# Side-chain changes in a minibinder against a DUF2148 domain-containing protein

The starting design was a 65-residue minibinder that lay with its second and third helices, and the loop between them, against a largely helical face of a DUF2148 domain-containing protein from the Terrabacteria group.

Starting design: GEKRRLERELRATLRALQRASRSRRIHEFARLANKLIDQGLPSPRSLRRLIERASRILIRALAAQ

Target: MIYDERAIREAQALDIAQKMLVAARTAPKGKGVDVVECAVVDGDERETLACAMEAIGKERGHQFFLRDAGCVRRSQCVVLVGTRAKMQGLNCGYCGFPTCGQKPAEAPCEINAVDVGIALGSAVSRAQLYGVDTRIMFSAGTAAARLGLLGEEVGQVYAIPVSISSKSPFFDRG

The predicted pose of the binder on its target:
């Protein structure tokens, strides 16, 4: 068999994205409580995401949402990593409320936000092993959260488009 | 065809959802979904997923009353 790289590119990007999900899941979490949610978006869901990004960008006057929607359309797939507002019970005050009991249910827990950041970093680091291009996007995450792509309880989402584009692997990495 | 039928079903579900809940996040979801339908953008597969999500939220909202 001869496998044309252009024909298998999307499948390869999805395979790499699935490995990024493993990295996001195994990333260290505060207190060991894992409220991180992850998924991969491809195909027509990626177009729906891009359209939602454009609609939100126009609604809020954020031009960079429109530019980023173009990036999502040009990618092969999009990794999503998000979390919910569920408090960790540490009473750390980092969210701005003195204790977890005083935090409104919908206000984000800062420990959960840190855990998402570590998971995003782990996912991007894993992607680097395969030479794909990635970029952490607030804009695509915002649209994904509003569409509820990780579930209705997951209101804080970041996205990582995955693109297989020209990269100088041809001076032979070895 | 099928796409227009799914669009009508989603709009009906979104209307019921907006009547059943005062949640800001739910109304923002419904507004965005209606805007996408107005532009003719979601595919039938995407419309089915949006209907499923809206229906799950609606069932929860009605059960909590």

On binder helix 2, L32 sat among target A52, I56, R146 and L147, flanked by F29 against target L147 and L36 against target C51 and A52. The binder loop reached target D44 and C51, while helix 3 made mostly polar contacts with target E45, T48, E152 and the L147 backbone. All structures and effects described here were computed, and none was confirmed by experiment.

## The hydrophobic centre and its polar border

Trial 1 combined the binder changes L32P-free wording aside, L32->P and R49->V, and predicted binding was greatly reduced.

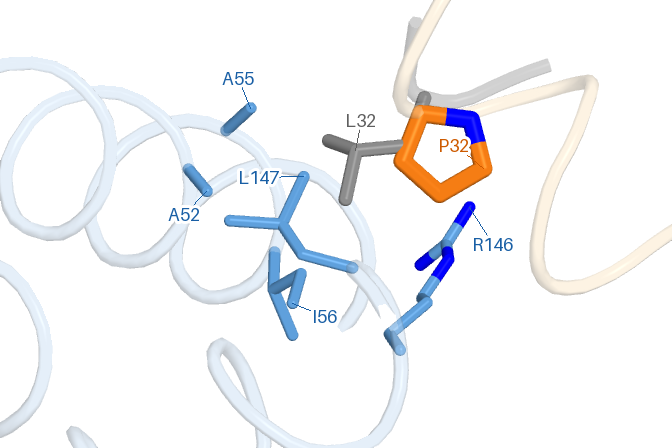
Binder L32->P laid onto the earlier pose near target A52, I56, R146 and L147, with the old side chain gray, the new one orange and target residues blue. In every panel, a dashed line is a polar contact in that particular model; the description keeps to bonds found in a majority of the models.

In trial 2, F29->D with R53->Q sharply reduced predicted binding. Binder F29 had rested on target L147, and binder R53 had hydrogen-bonded to that residue's backbone. As in trial 1, which exchanged the central leucine for a helix-breaking proline and removed a salt bridge to target E45, the variant could not be placed reliably. A charge beside a nonpolar side chain was a plausible cause here, but neither trial separated its two changes.

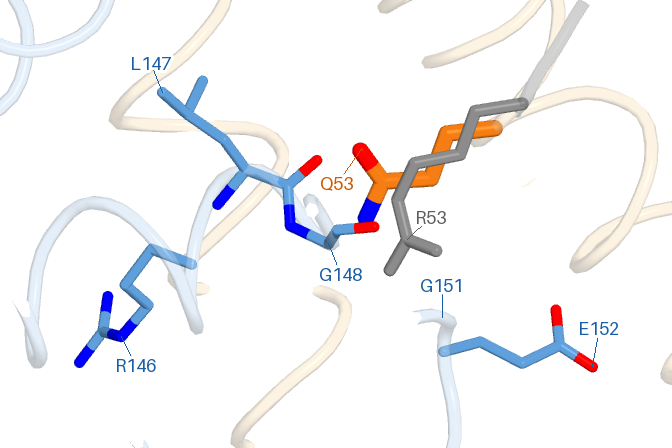
Binder R53->Q near target L147, G148 and E152.

Trial 3 made R53->W alone, and predicted binding was again much reduced. The arginine had lain against target G148 while bonding to the adjacent backbone, whereas tryptophan gave no dependable model of the complex. A rigid ring may have been a poor substitute for a long, flexible hydrogen-bond donor.

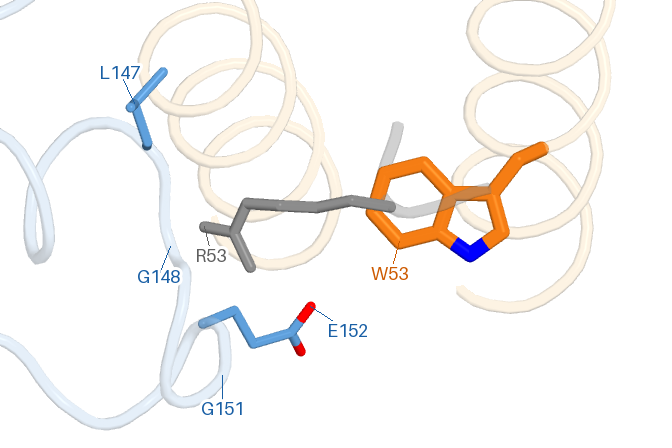
Binder R53->W laid onto the earlier pose near target L147, G148, G151 and E152.

The loop change S43->A, in trial 4, strongly reduced predicted binding. Alanine lacked the hydroxyl with which serine could bond to target D44, and the binder's position became uncertain. A serine just ahead of a helix can also cap it, so the cost may have lain partly in the binder's own structure.

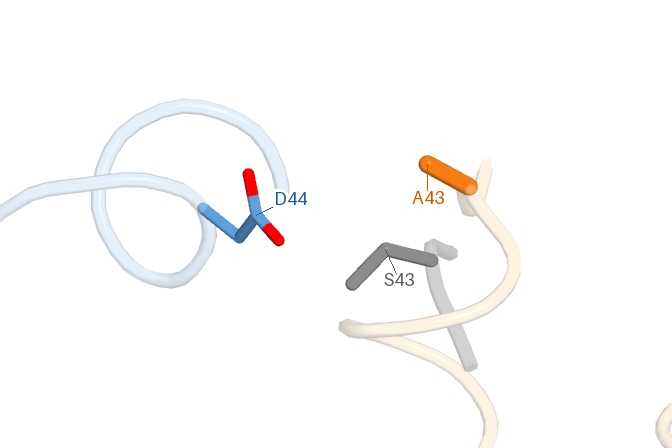
Binder S43->A beside target D44.

Trial 5 introduced L36->M, which greatly improved predicted binding and replaced the starting design as the running best. Methionine touched target C51 and A52 just as leucine had, but its unbranched chain may have let the helix settle differently. Binder R25 and I26 now leaned on target E152, and binder Q39 on target K58. Meanwhile, binder L32 lost contact with target A52, binder K35 its salt bridge to target E59, and binder S43 its hydrogen bond to target D44, so none of these appeared essential in this arrangement.

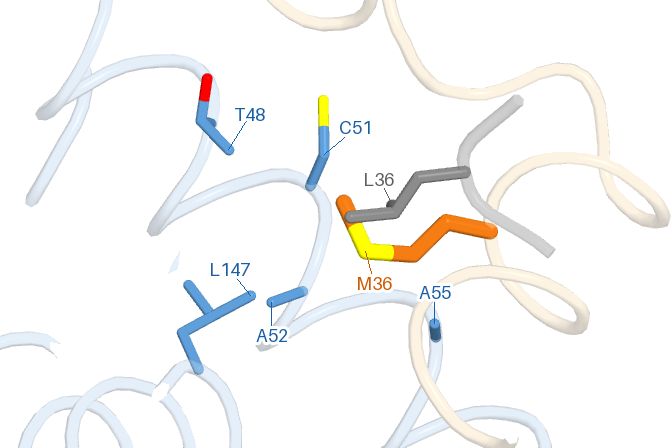
Binder L36->M near target T48, C51, A52 and A55.

## The charged rim and the connecting loop

With K35->A and I57->K together, trial 6 improved predicted binding, and both changes were carried forward. Neither old side chain had held a stable contact in the running best. The alanine only grazed target E59, while the new lysine formed a salt bridge with target E152 and a hydrogen bond to the target L147 backbone. Binder L32 also regained target A52. The gain could not be assigned to either change from this trial.

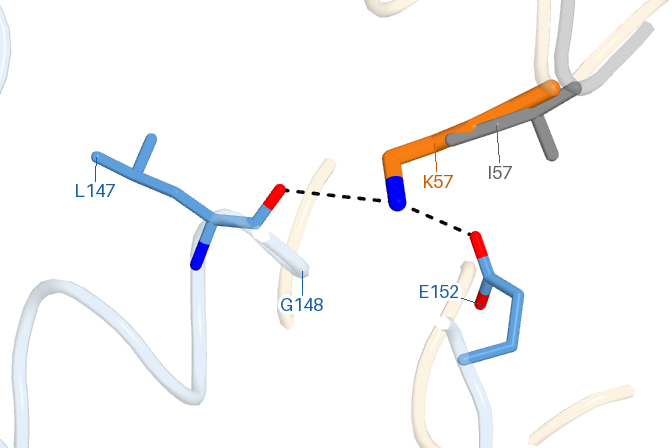
Binder I57->K near target L147, G148 and E152.

Trial 7 tested L41->W, and predicted binding was greatly reduced. Leucine had covered target C51, E54 and A55, whereas tryptophan met target T48 and C51. Binder R49 gained a salt bridge to target E45, but binder S46 and R53 lost their packing against target T48 and L149, respectively. The bulky ring probably disturbed the seating of helix 3.

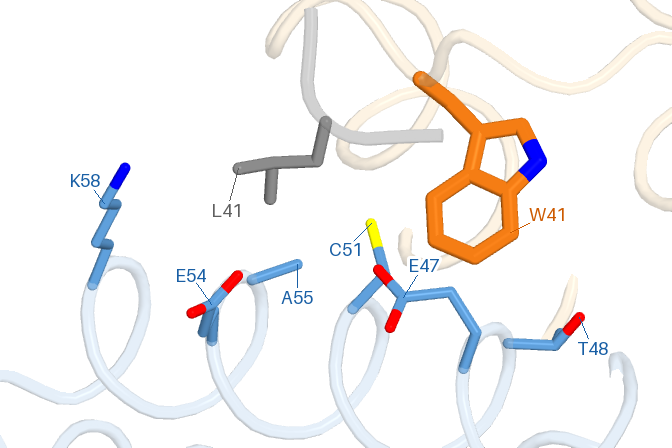
Binder L41->W near target T48, C51, E54 and A55.

## The contact faces of helices 2 and 3

Pairing F29->L with A35->K in trial 8 reduced predicted binding by a wide margin. Leucine still reached target L147, and lysine brushed target A55 where alanine had brushed target E59. Elsewhere, binder E28 lost its backbone hydrogen bond to target R146, binder L32 its contact with target A52, and binder K57 its salt bridge to target E152. Either the smaller hydrophobic group or the returning positive charge could have loosened the fit.

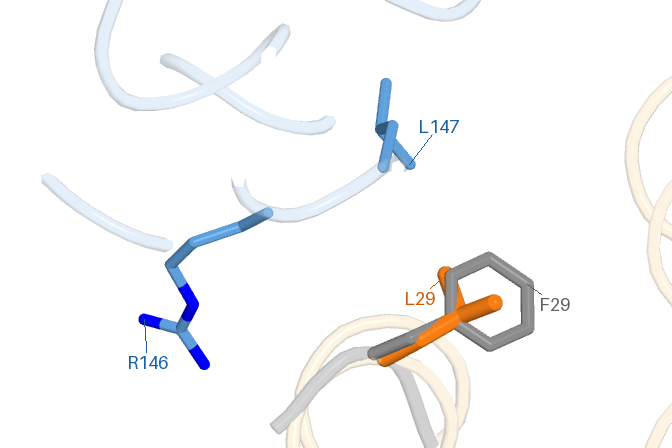
Binder F29->L beside target R146 and L147.

Trial 9, L32->E, severely reduced predicted binding. Leucine had filled the space among target A52, I56, R146 and L147, and with glutamate no trustworthy placement emerged. The likely reason was the cost of stripping water from a carboxylate in a mostly nonpolar pocket.

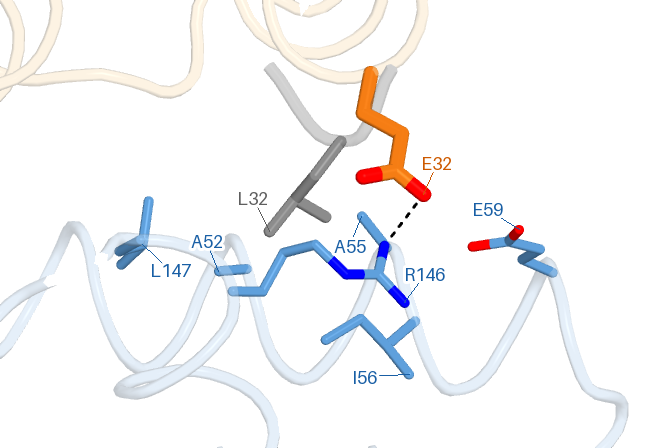
Binder L32->E near target A52, I56, E59, R146 and L147.

In trial 10, R31->K and M36->F left predicted binding much reduced. The arginine had only skimmed target E59 and R146, while the methionine had lain against target C51 and A52. The new complex was too uncertain for its contacts to be read. Crowding by the rigid phenyl ring seemed likelier than harm from exchanging one basic residue for another, although neither change was tested alone.

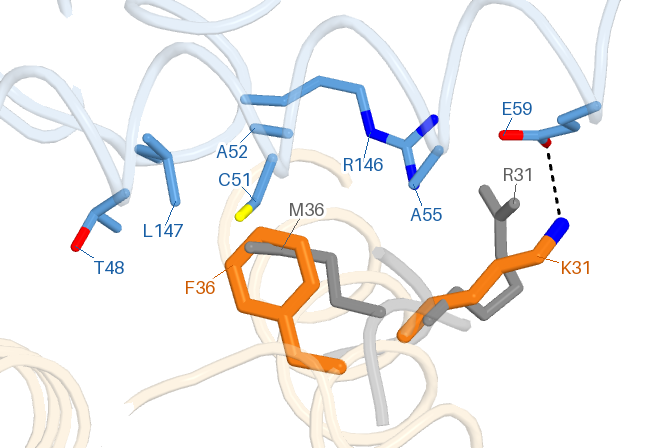
Binder M36->F and R31->K near target C51, A52, E59 and R146.

After A35->L in trial 11, predicted binding was essentially unchanged, and the running best kept alanine. Leucine made real contact with target A55 and E59, where alanine had scarcely reached the latter. The position apparently had room for a larger group but gained nothing from it.

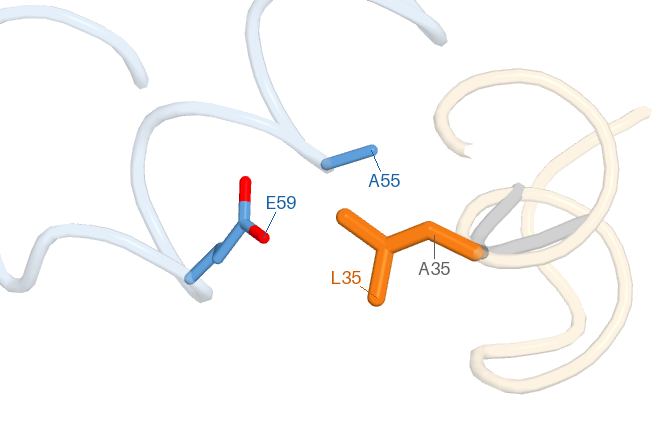
Binder A35->L beside target A55 and E59.

Trial 12 joined L32->I to L50->Y and greatly reduced predicted binding. The first leucine had occupied the central pocket and the second had rested on target T48, but the variant found no well-defined position. Isoleucine's branching near the backbone, tyrosine's bulk, or both may have spoiled the fit.

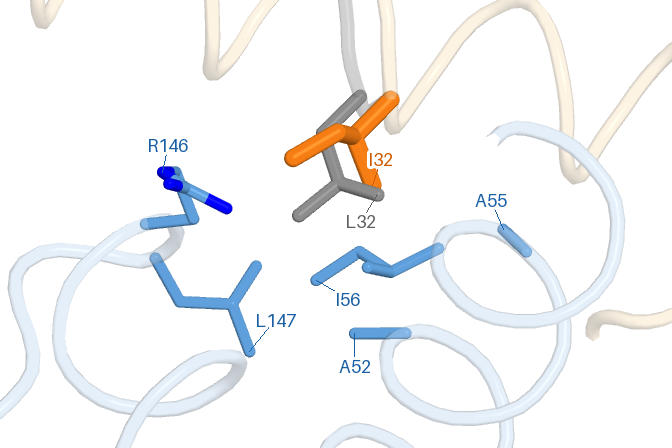
Binder L32->I near target A52, I56, R146 and L147.

The charge reversal R31->D, in trial 13, improved predicted binding and was kept in the running best. Arginine had made glancing contact with target E59 and R146, and aspartate did so with target R146 alone. No new salt bridge explained the result, but replacing a positive charge near that target arginine may have relieved repulsion.

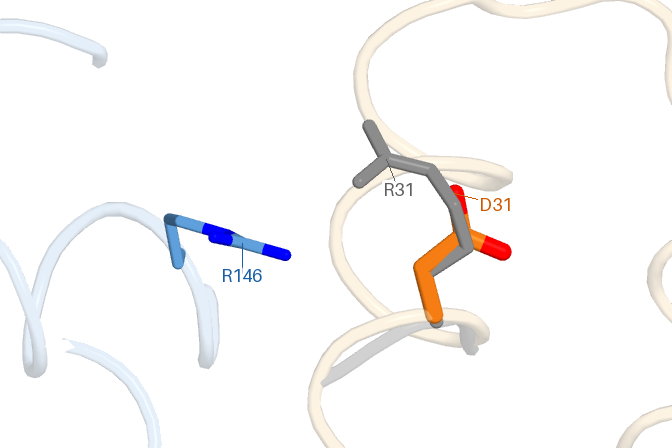
Binder R31->D beside target R146.

Trial 14 made F29->Y, and predicted binding was reduced. Both rings lay against target L147, so the contacts did not account for the difference. The added hydroxyl may have been poorly accommodated in nonpolar surroundings.

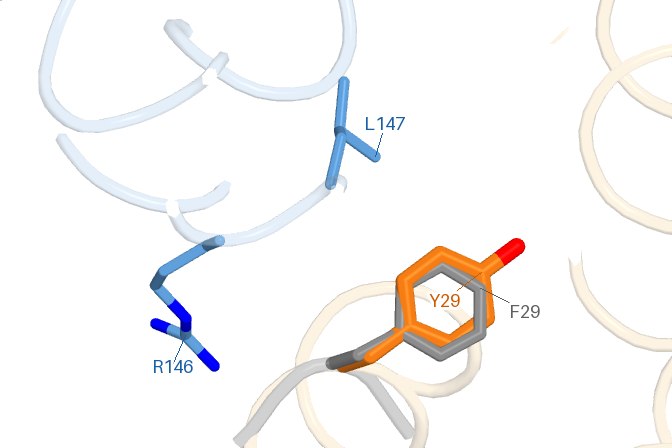
Binder F29->Y beside target R146 and L147.

With L32->V in trial 15, predicted binding was sharply reduced. Valine retained target A52, I56 and R146 but fell short of target L147. The backbone hydrogen bond between binder E28 and target R146 also disappeared, although binder Q39 gained a bond to the target A55 backbone. The shorter side chain probably underfilled the pocket.

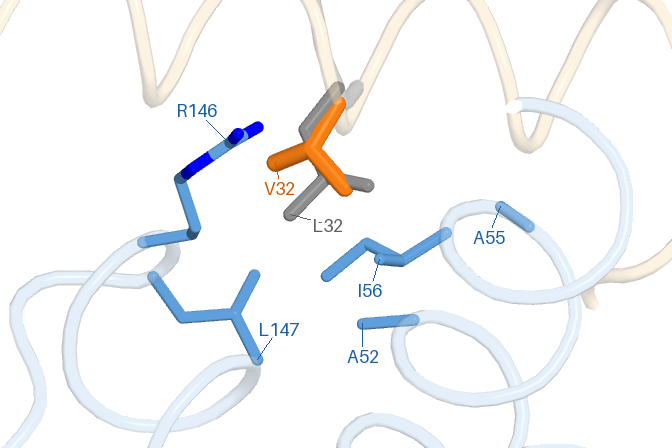
Binder L32->V near target A52, I56, R146 and L147.

Trial 16 applied K57->I and left predicted binding about the same, so lysine was retained. Its salt bridge to target E152 was lost, and isoleucine formed no lasting contact. The bridge therefore seemed to contribute little, which suggested that trial 6 owed more to K35->A, though the background had since changed.

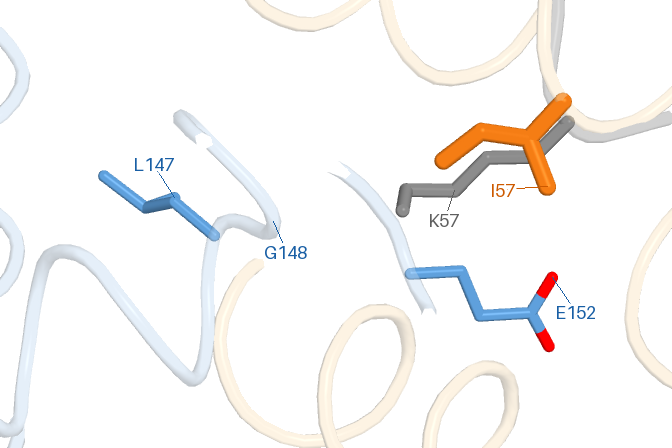
Binder K57->I near target L147, G148 and E152.

## The whole interface

The best design overall came from trial 13 and carried R31->D, K35->A, L36->M and I57->K. Its interface was modelled with confidence, and its predicted binding was greatly improved over the start.

Final design: GEKRRLERELRATLRALQRASRSRRIHEFADLANAMIDQGLPSPRSLRRLIERASRKLIRALAAQ

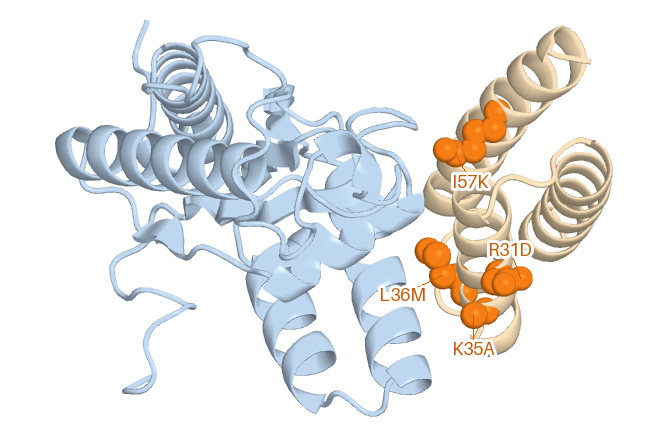
The final complex, with the target pale blue, the binder pale orange and side chains that differ from the start as orange spheres.

The predictions favored a closely fitted hydrophobic strip on binder helix 2: F29 against target L147, L32 among target A52, I56, R146 and L147, and flexible M36 over target C51 and A52. Around it, they preferred binder L41 to tryptophan, S43 to alanine and R53 to tryptophan. At the rim, they favored aspartate over arginine at binder position 31, accepted alanine or leucine at 35, and did not distinguish lysine from isoleucine at 57. Polar contacts completed the modelled site, with binder R25 bonding to the target backbone, binder S46 to target T48, and binder R45 and R49 pairing with target D44. The predictions weighed against a charged or shorter side chain at binder position 32, a hydroxyl on the ring at 29 and, on the weaker evidence of paired changes, aromatic rings at 36 or 50 and lysine at 35.